The starting design is a 91-residue minibinder modelled against bacterial 50S ribosomal protein L20.

Target sequence: MPRAKSSVVSRKRHKKVLKLAKGYYGAKSKLWIARINAAARNNGINYSKMMNGLKKAGVQVNRKMLADLAVNDTKAFNDLVDVAKGQLN

Starting binder: EELSEEEAEQYFELAKNFLRKAVELARAKEAAGTTFSSKSFGAELFLRLARAALRILSRRKGYSEELREFVREIAPDNPEIARAAEESLAQ

Backbone model:
């Protein structure tokens, strides 16, 4: 099991390479994006701008997390919109 | 829905990074001469992000012990963070 204690670096590279499976992108991603977009529009921003702003802020969230927040923690979602808006001036 | 081992590791790393950030922000506020406050918006936001990542991860077992050790390491004197993290993993 433990190949090396430095496997944290390897995990980061695997995360970038693996992302979410492409098949997941085709079906589940569309549902997550639609939910995120609806919630973002209630805050005066769209999905694309929200993702770009969060990337610029260095906040590492993905679509599944954002969709979860839009449903289960709207305050956190709204705070993330504010963060993203601050980066898009 | 079912996570791969690699996806589960990614969410666990995300959760740890968010918890680290929350502790960092909470300690910066203490150093400025104020006590930790529930209105510490930066720290609270990152706790909520960690909670979301852990909520997604909760479908996979085997991370509770490692998470407890991690929280003890980064925030030995902050039971609010420890409780929030453990509650997110409890089913």
């Amino acid at each position: 099991m433990p190949r090396a204690k430095s496997s944290v670096v390897s995990r980061k590279r695997h995360k970038k390479v693996l992302k979410l499976a492409k098949g997941y992108y085709g079906a589940k991603s569309k549902l997550w994006i639609a939910r995120i977009n609806a919630a973002a529009r209630n805050n005066g921003i769209n999905y694309s701008k929200m993702m770009n702003g969060l990337k610029k802020a260095g906040v590492q969230v993905n679509r599944k997390m954002l969709a979860d927040l839009a449903v289960n923690d709207t305050k956190a979602f709204n705070d993330l919109v504010d963060v993203a808006k601050g980066q898009l001036n | 829905e079912e996570l791969s081992e690699e996806e589960a590791e990614q969410y666990f790393e995300l959760a740890k990074n968010f918890l680290r950030k929350a502790v960092e922000l909470a300690r910066a506020k203490e150093a400025a001469g104020t006590t930790f406050s529930s209105k510490s918006f930066g720290a609270e936001l990152f706790l909520r992000l960690a909670r979301a990542a852990l909520r997604i991860l909760s479908r996979r077992k085997g991370y509770s012990e490692e998470l407890r050790e991690f929280v003890r390491e980064i925030a030995p004197d902050n039971p609010e963070i420890a409780r929030a993290a453990e509650e997110s993993l409890a089913q």

The binder sits mainly on its second helix, where L45, L49, A52, A53 and I56 meet a largely nonpolar target surface that includes V61, M65, L69, A76 and L80. Binder R48 and R55 pair with target D73 and D68, while Y11 and F18 of the first helix reach the target's Q60–M65 stretch.

All structures and binding effects here are computed predictions, not experimental findings. Each variant is compared with its parent, the best design so far, and every mutation is in the binder.

## Variant 1: positions 49 and 56

The mutations are L to M at position 49, which rests on target V61 and L80, and I to L at position 56, which rests on target K64 and M65. Together they are predicted to disfavor binding strongly. M49 trades V61 for M65 and L69, L56 trades K64 for D68, and binder Y11 loses target N62. Side-chain shape may matter here as well as hydrophobicity.

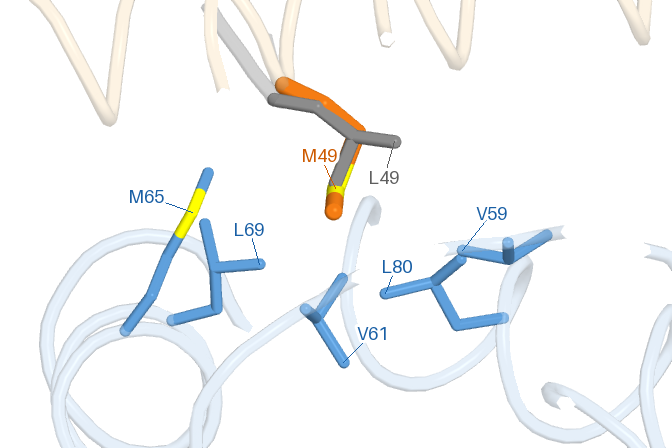
L to M at position 49 near target V61, M65, L69 and L80, with the old side chain gray, the new orange and target residues blue. Dashes in these pictures mark polar contacts in a single prediction; only those that persist from model to model count as bonds in the text.

## Variant 2: positions 13 and 48

E to D at position 13, which has no steady contact, accompanies R to Q at position 48, which forms a salt bridge with target D73 and touches A76. The pair is expected to lower affinity sharply. No reliable complex emerges, plausibly because neutral glutamine cannot replace the charge pair.

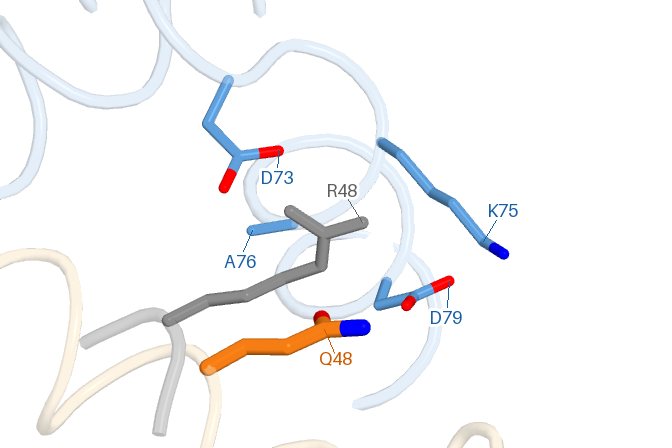
R to Q at position 48, near target D73, K75, A76 and D79.

## Variant 3: positions 14 and 49

L to F at position 14, which grazes target Q60 and M65, joins L to V at position 49, the contact with target V61 and L80. In the model, this seems to hurt binding badly. The binder's placement becomes uncertain: valine may be too short, phenylalanine too bulky, or both.

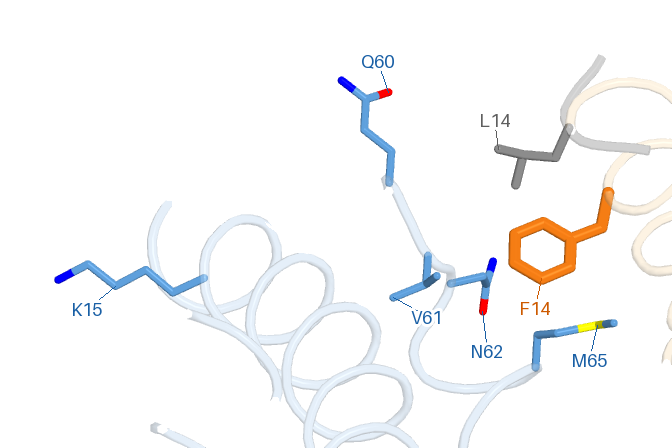
L to F at position 14, near target Q60, V61, N62 and M65.

## Variant 4: positions 14 and 45

L to T at the lightly engaged position 14 comes with L to R at position 45, which lies against target A76, D79 and L80. This variant is predicted to be the weaker binder. In a shifted pose, T14 hydrogen-bonds to the target's Q60 backbone and R45 pairs with target D82. These gains apparently fail to repay the lost packing on A76 and L80 and the broken bridge from binder R48 to target D73.

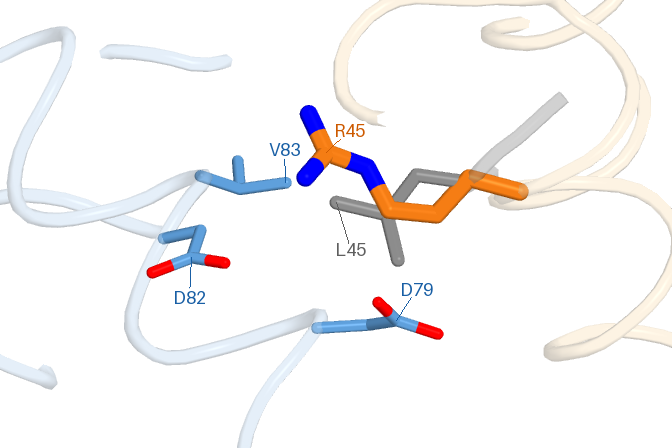
L to R at position 45, near target D79, D82 and V83, with the parent laid onto the new pose.

## Variant 5: positions 6 and 45

E to G at position 6, which lacks a steady contact, is paired with L to P at position 45, over target A76, D79 and L80. The combination strongly disfavors predicted binding, and no dependable pose is found. Both new residues tend to destabilize helices, and proline also removes leucine's reach.

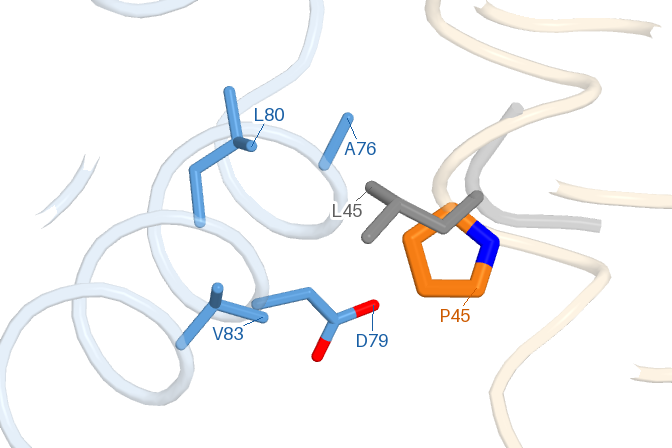
L to P at position 45, near target A76, D79, L80 and V83.

## Variant 6: positions 3 and 49

L to V at position 3, which brushes target K64, accompanies L to E at position 49, against target V61 and L80. Affinity is expected to fall steeply. The model cannot settle on a complex, probably because burying a carboxylate among nonpolar side chains is costly.

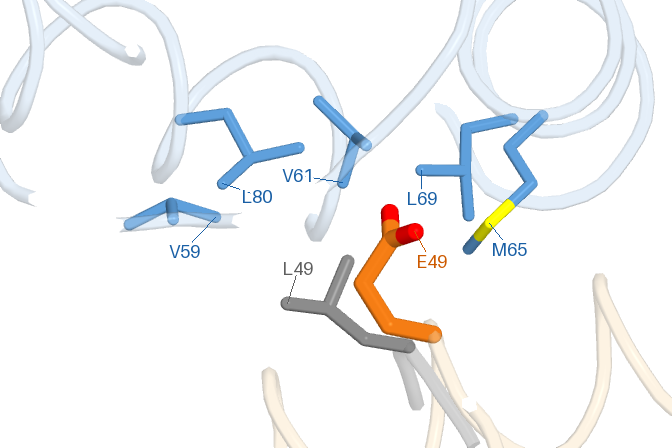
L to E at position 49, laid onto the parent's pose near target V61, M65, L69 and L80.

## Variant 7: positions 45 and 48

L to H at position 45 and R to W at position 48 replace the residues that together cover target D73, A76, D79 and L80. This seems very damaging to modelled binding, and the docking is unresolved. Histidine is more polar than leucine, and tryptophan offers D73 no charge, so either could be responsible.

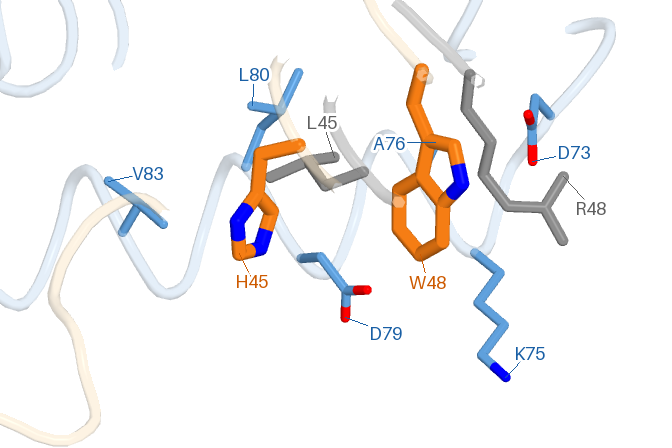
L to H at position 45 and R to W at position 48, near target D73, A76, D79 and L80.

## Variant 8: positions 1 and 56

E to L at position 1 removes a salt bridge with target K28, and I to W at position 56 alters the contact with target K64 and M65. The variant is predicted to be a far weaker binder, with no trustworthy pose. Tryptophan may not fit isoleucine's space, though the lost bridge could contribute.

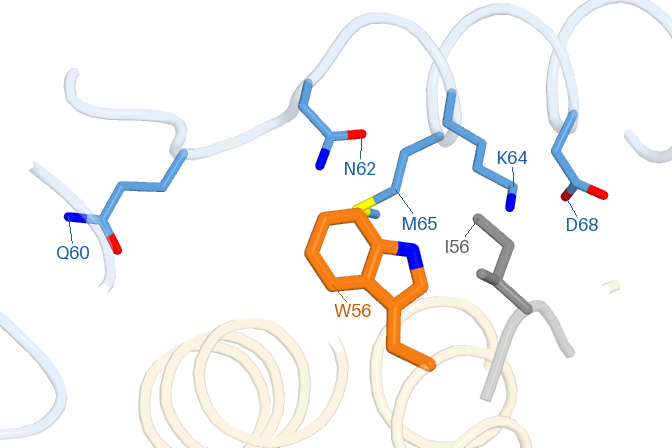
I to W at position 56, laid onto the parent's pose near target K64, M65 and D68.

## Variant 9: positions 2 and 11

E to D at position 2, which has no lasting contact, joins Y to T at position 11, which hydrogen-bonds to target N62 and packs against N62 and M65. The pair is roughly binding-neutral in the prediction, and the parent stays. The pose shifts and binder L3 meets target K64, but T11 keeps the hydrogen bond, suggesting that a hydroxyl matters more here than a ring.

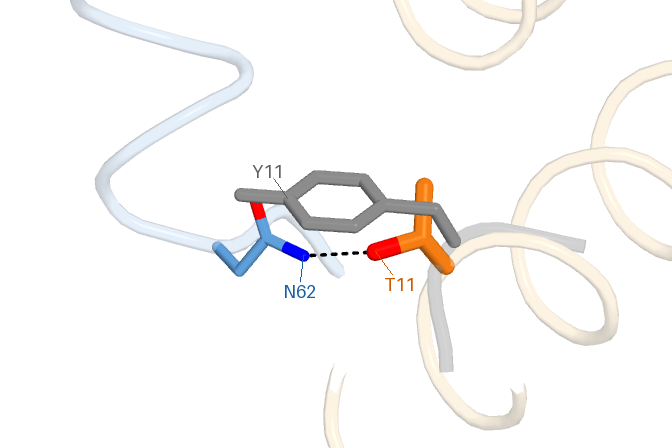
Y to T at position 11, near target N62, with the parent laid onto the new pose.

## Variant 10: positions 41 and 88

F to Y at position 41 and S to T at position 88 change residues without steady target contacts. They are expected to raise affinity, and this variant becomes the parent. Y41 now rests on target V83, while T88 makes no contact. Extending the interface is a plausible cause, although neither mutation is tested alone.

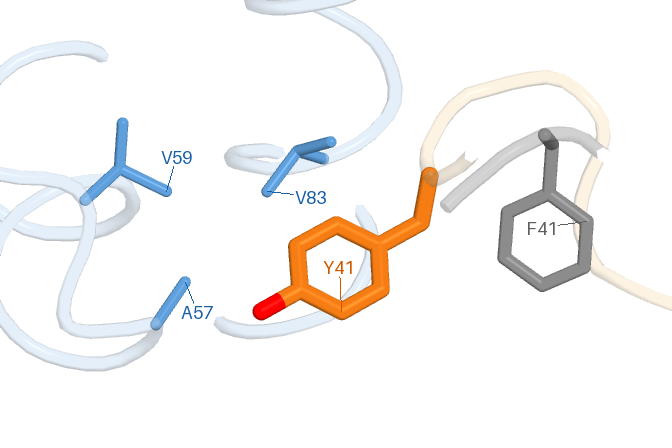
F to Y at position 41, near target A57, V59 and V83, with the parent laid onto the new pose.

## Variant 11: positions 45 and 48

L to N at position 45 and R to A at position 48 replace the contacts with target A76, D79 and L80 and the bridge to D73. Predicted binding seems to suffer greatly. No convincing complex forms, consistent with losing nonpolar packing and a charge pair at once.

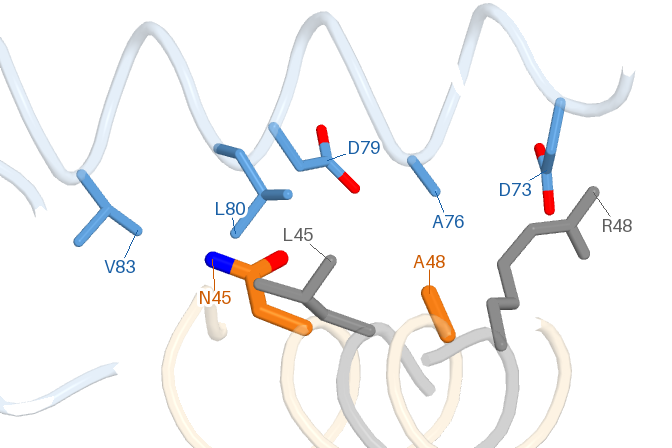
L to N at position 45 and R to A at position 48, laid onto the parent's pose near target D73, A76, D79 and L80.

## Variant 12: positions 43 and 59

A to P at position 43 and R to K at position 59 involve no steady target contacts. This variant is predicted to be the stronger binder and is carried forward. Neither new residue engages the target, but binder S40 gains a hydrogen bond to target D82. Proline near the start of the second helix may help position the preceding loop.

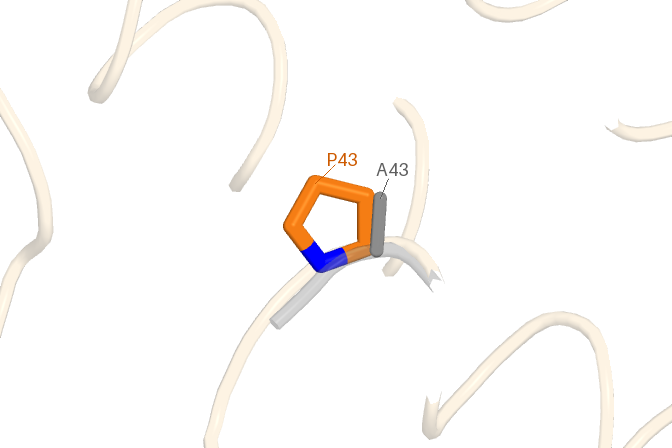
A to P at position 43, with no target residue close enough to draw.

## Variant 13: positions 18 and 55

F to K at position 18 replaces a ring lying on target Q60, V61 and M65, and R to F at position 55 replaces the partner of target D68 and N72. The model indicates that these heavily disfavor binding, and it gives no firm placement. The likely problem is reversed chemistry: a charge faces a nonpolar patch, and a ring faces an acid.

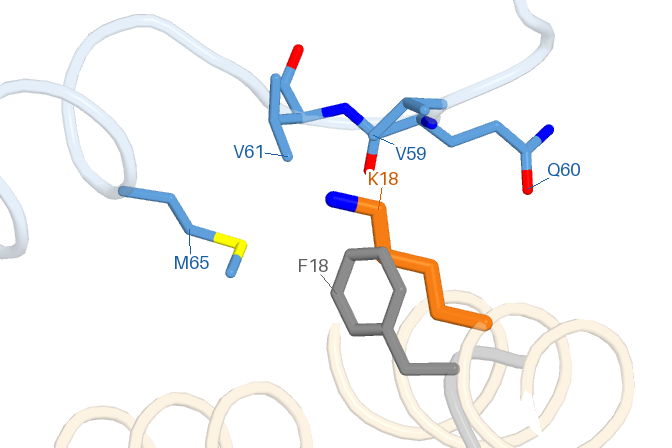
F to K at position 18, laid onto the parent's pose near target V59, Q60, V61 and M65.

## Variant 14: positions 14 and 46

L to H at position 14, which skims target Q60, N62 and M65, comes with F to V at position 46, which skims target V59. Affinity is expected to drop. H14 only grazes N62, V46 loses its contact, and binder S40 releases target D79 and D82. The original residues may support the packing around them despite their light contacts.

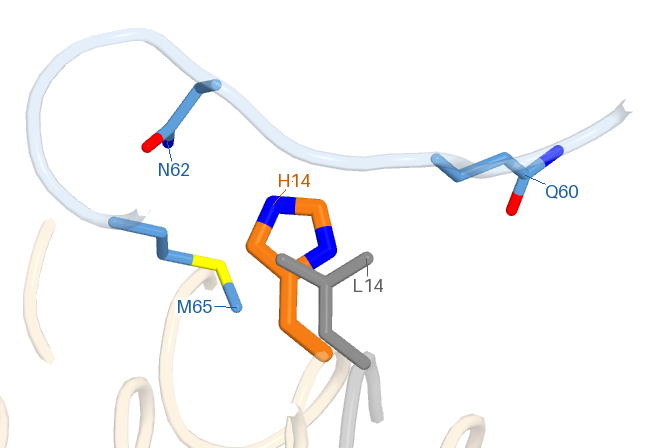
L to H at position 14, near target Q60, N62 and M65.

## Variant 15: positions 8 and 64

A to R at position 8 and S to V at position 64 alter residues with no stable hold on the target. In the model they seem to help binding, and both pass into the parent. Neither engages the target afterward. Binder I56 adds a contact with target D68, but the contacts do not clearly explain the gain.

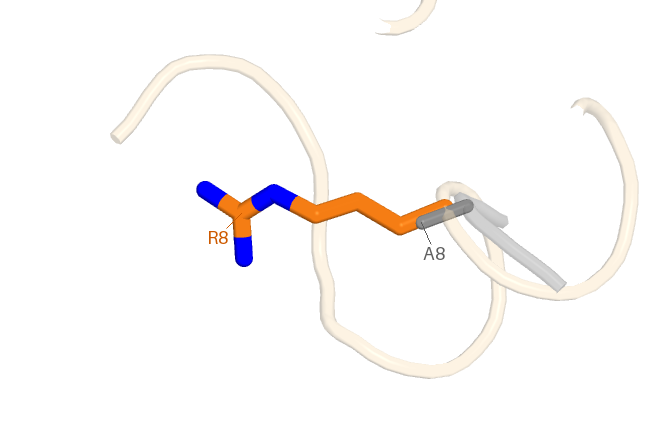
A to R at position 8, with no target residue close enough to draw.

## Variant 16: positions 17 and 51

N to T at position 17, which brushes target Q60, accompanies R to Y at position 51, which in this parent forms a salt bridge with target D73. The variant is predicted to be much the weaker binder. Both contacts vanish, the pose shifts, and binder S40 loses its bond to target D82. R51 may help hold the helix in register.

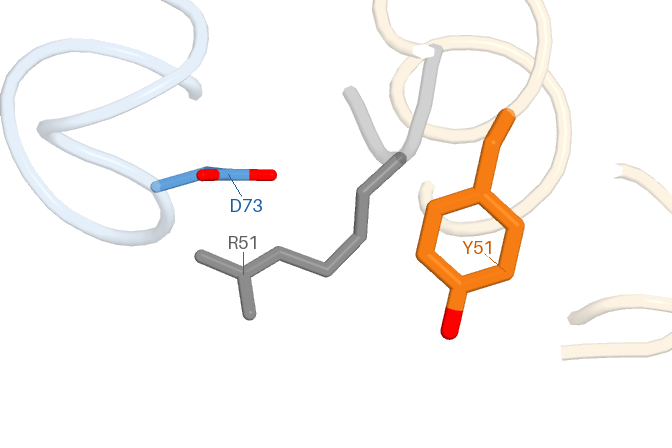
R to Y at position 51, near target D73.

## Variant 17: positions 11 and 75

Y to L at position 11, the contact with target N62 and M65, joins A to F at position 75, which has no steady contact. Together they markedly disfavor computed binding. L11 keeps only M65, F75 makes no contact, and binder R51 loses target D73. Unlike threonine, leucine cannot hydrogen-bond to N62, a possible cause, although F75 may also contribute.

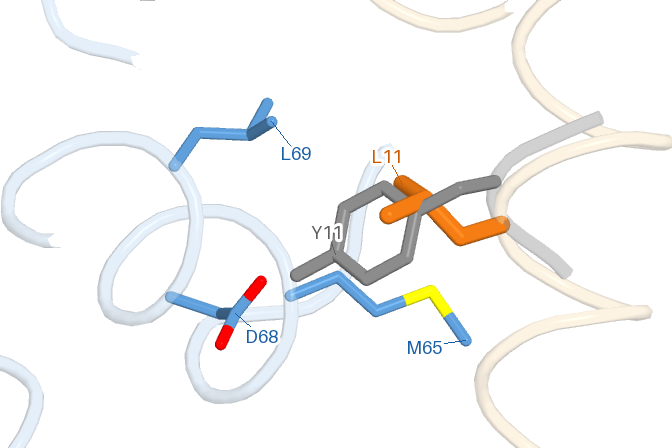
Y to L at position 11, near target M65, D68 and L69, with the parent laid onto the new pose.

## What the predictions favor

The best design is variant 15, which carries Y41, T88, P43, K59, R8 and V64. It has a confidently modelled interface and is predicted to bind far better than the start.

Final binder: EELSEEEREQYFELAKNFLRKAVELARAKEAAGTTFSSKSYGPELFLRLARAALRILSKRKGYVEELREFVREIAPDNPEIARAAEETLAQ

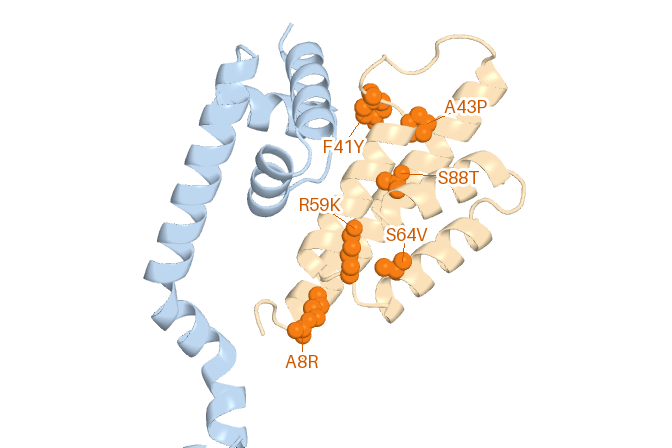
The final complex, with the target pale blue, the binder pale orange and side chains that differ from the start as orange spheres.

The predictions favor a nonpolar center: binder L45 against target A76 and L80, L49 against V61 and L80, and F18, A53 and I56 around M65. They favor positive charge beside it, with binder R48 and R51 at target D73 and R55 at D68. At the edges, they favor a hydroxyl at binder position 11 for target N62, binder S40 bonded to target D82, and binder Y41 against target V83.

Because mutations come in pairs, individual roles remain inferences. Even so, the predictions argue against putting charge, polarity or proline in the nonpolar center, reshaping its side chains, or removing those arginines. Every predicted gain comes from positions that had no steady target contact, with the central residues left intact.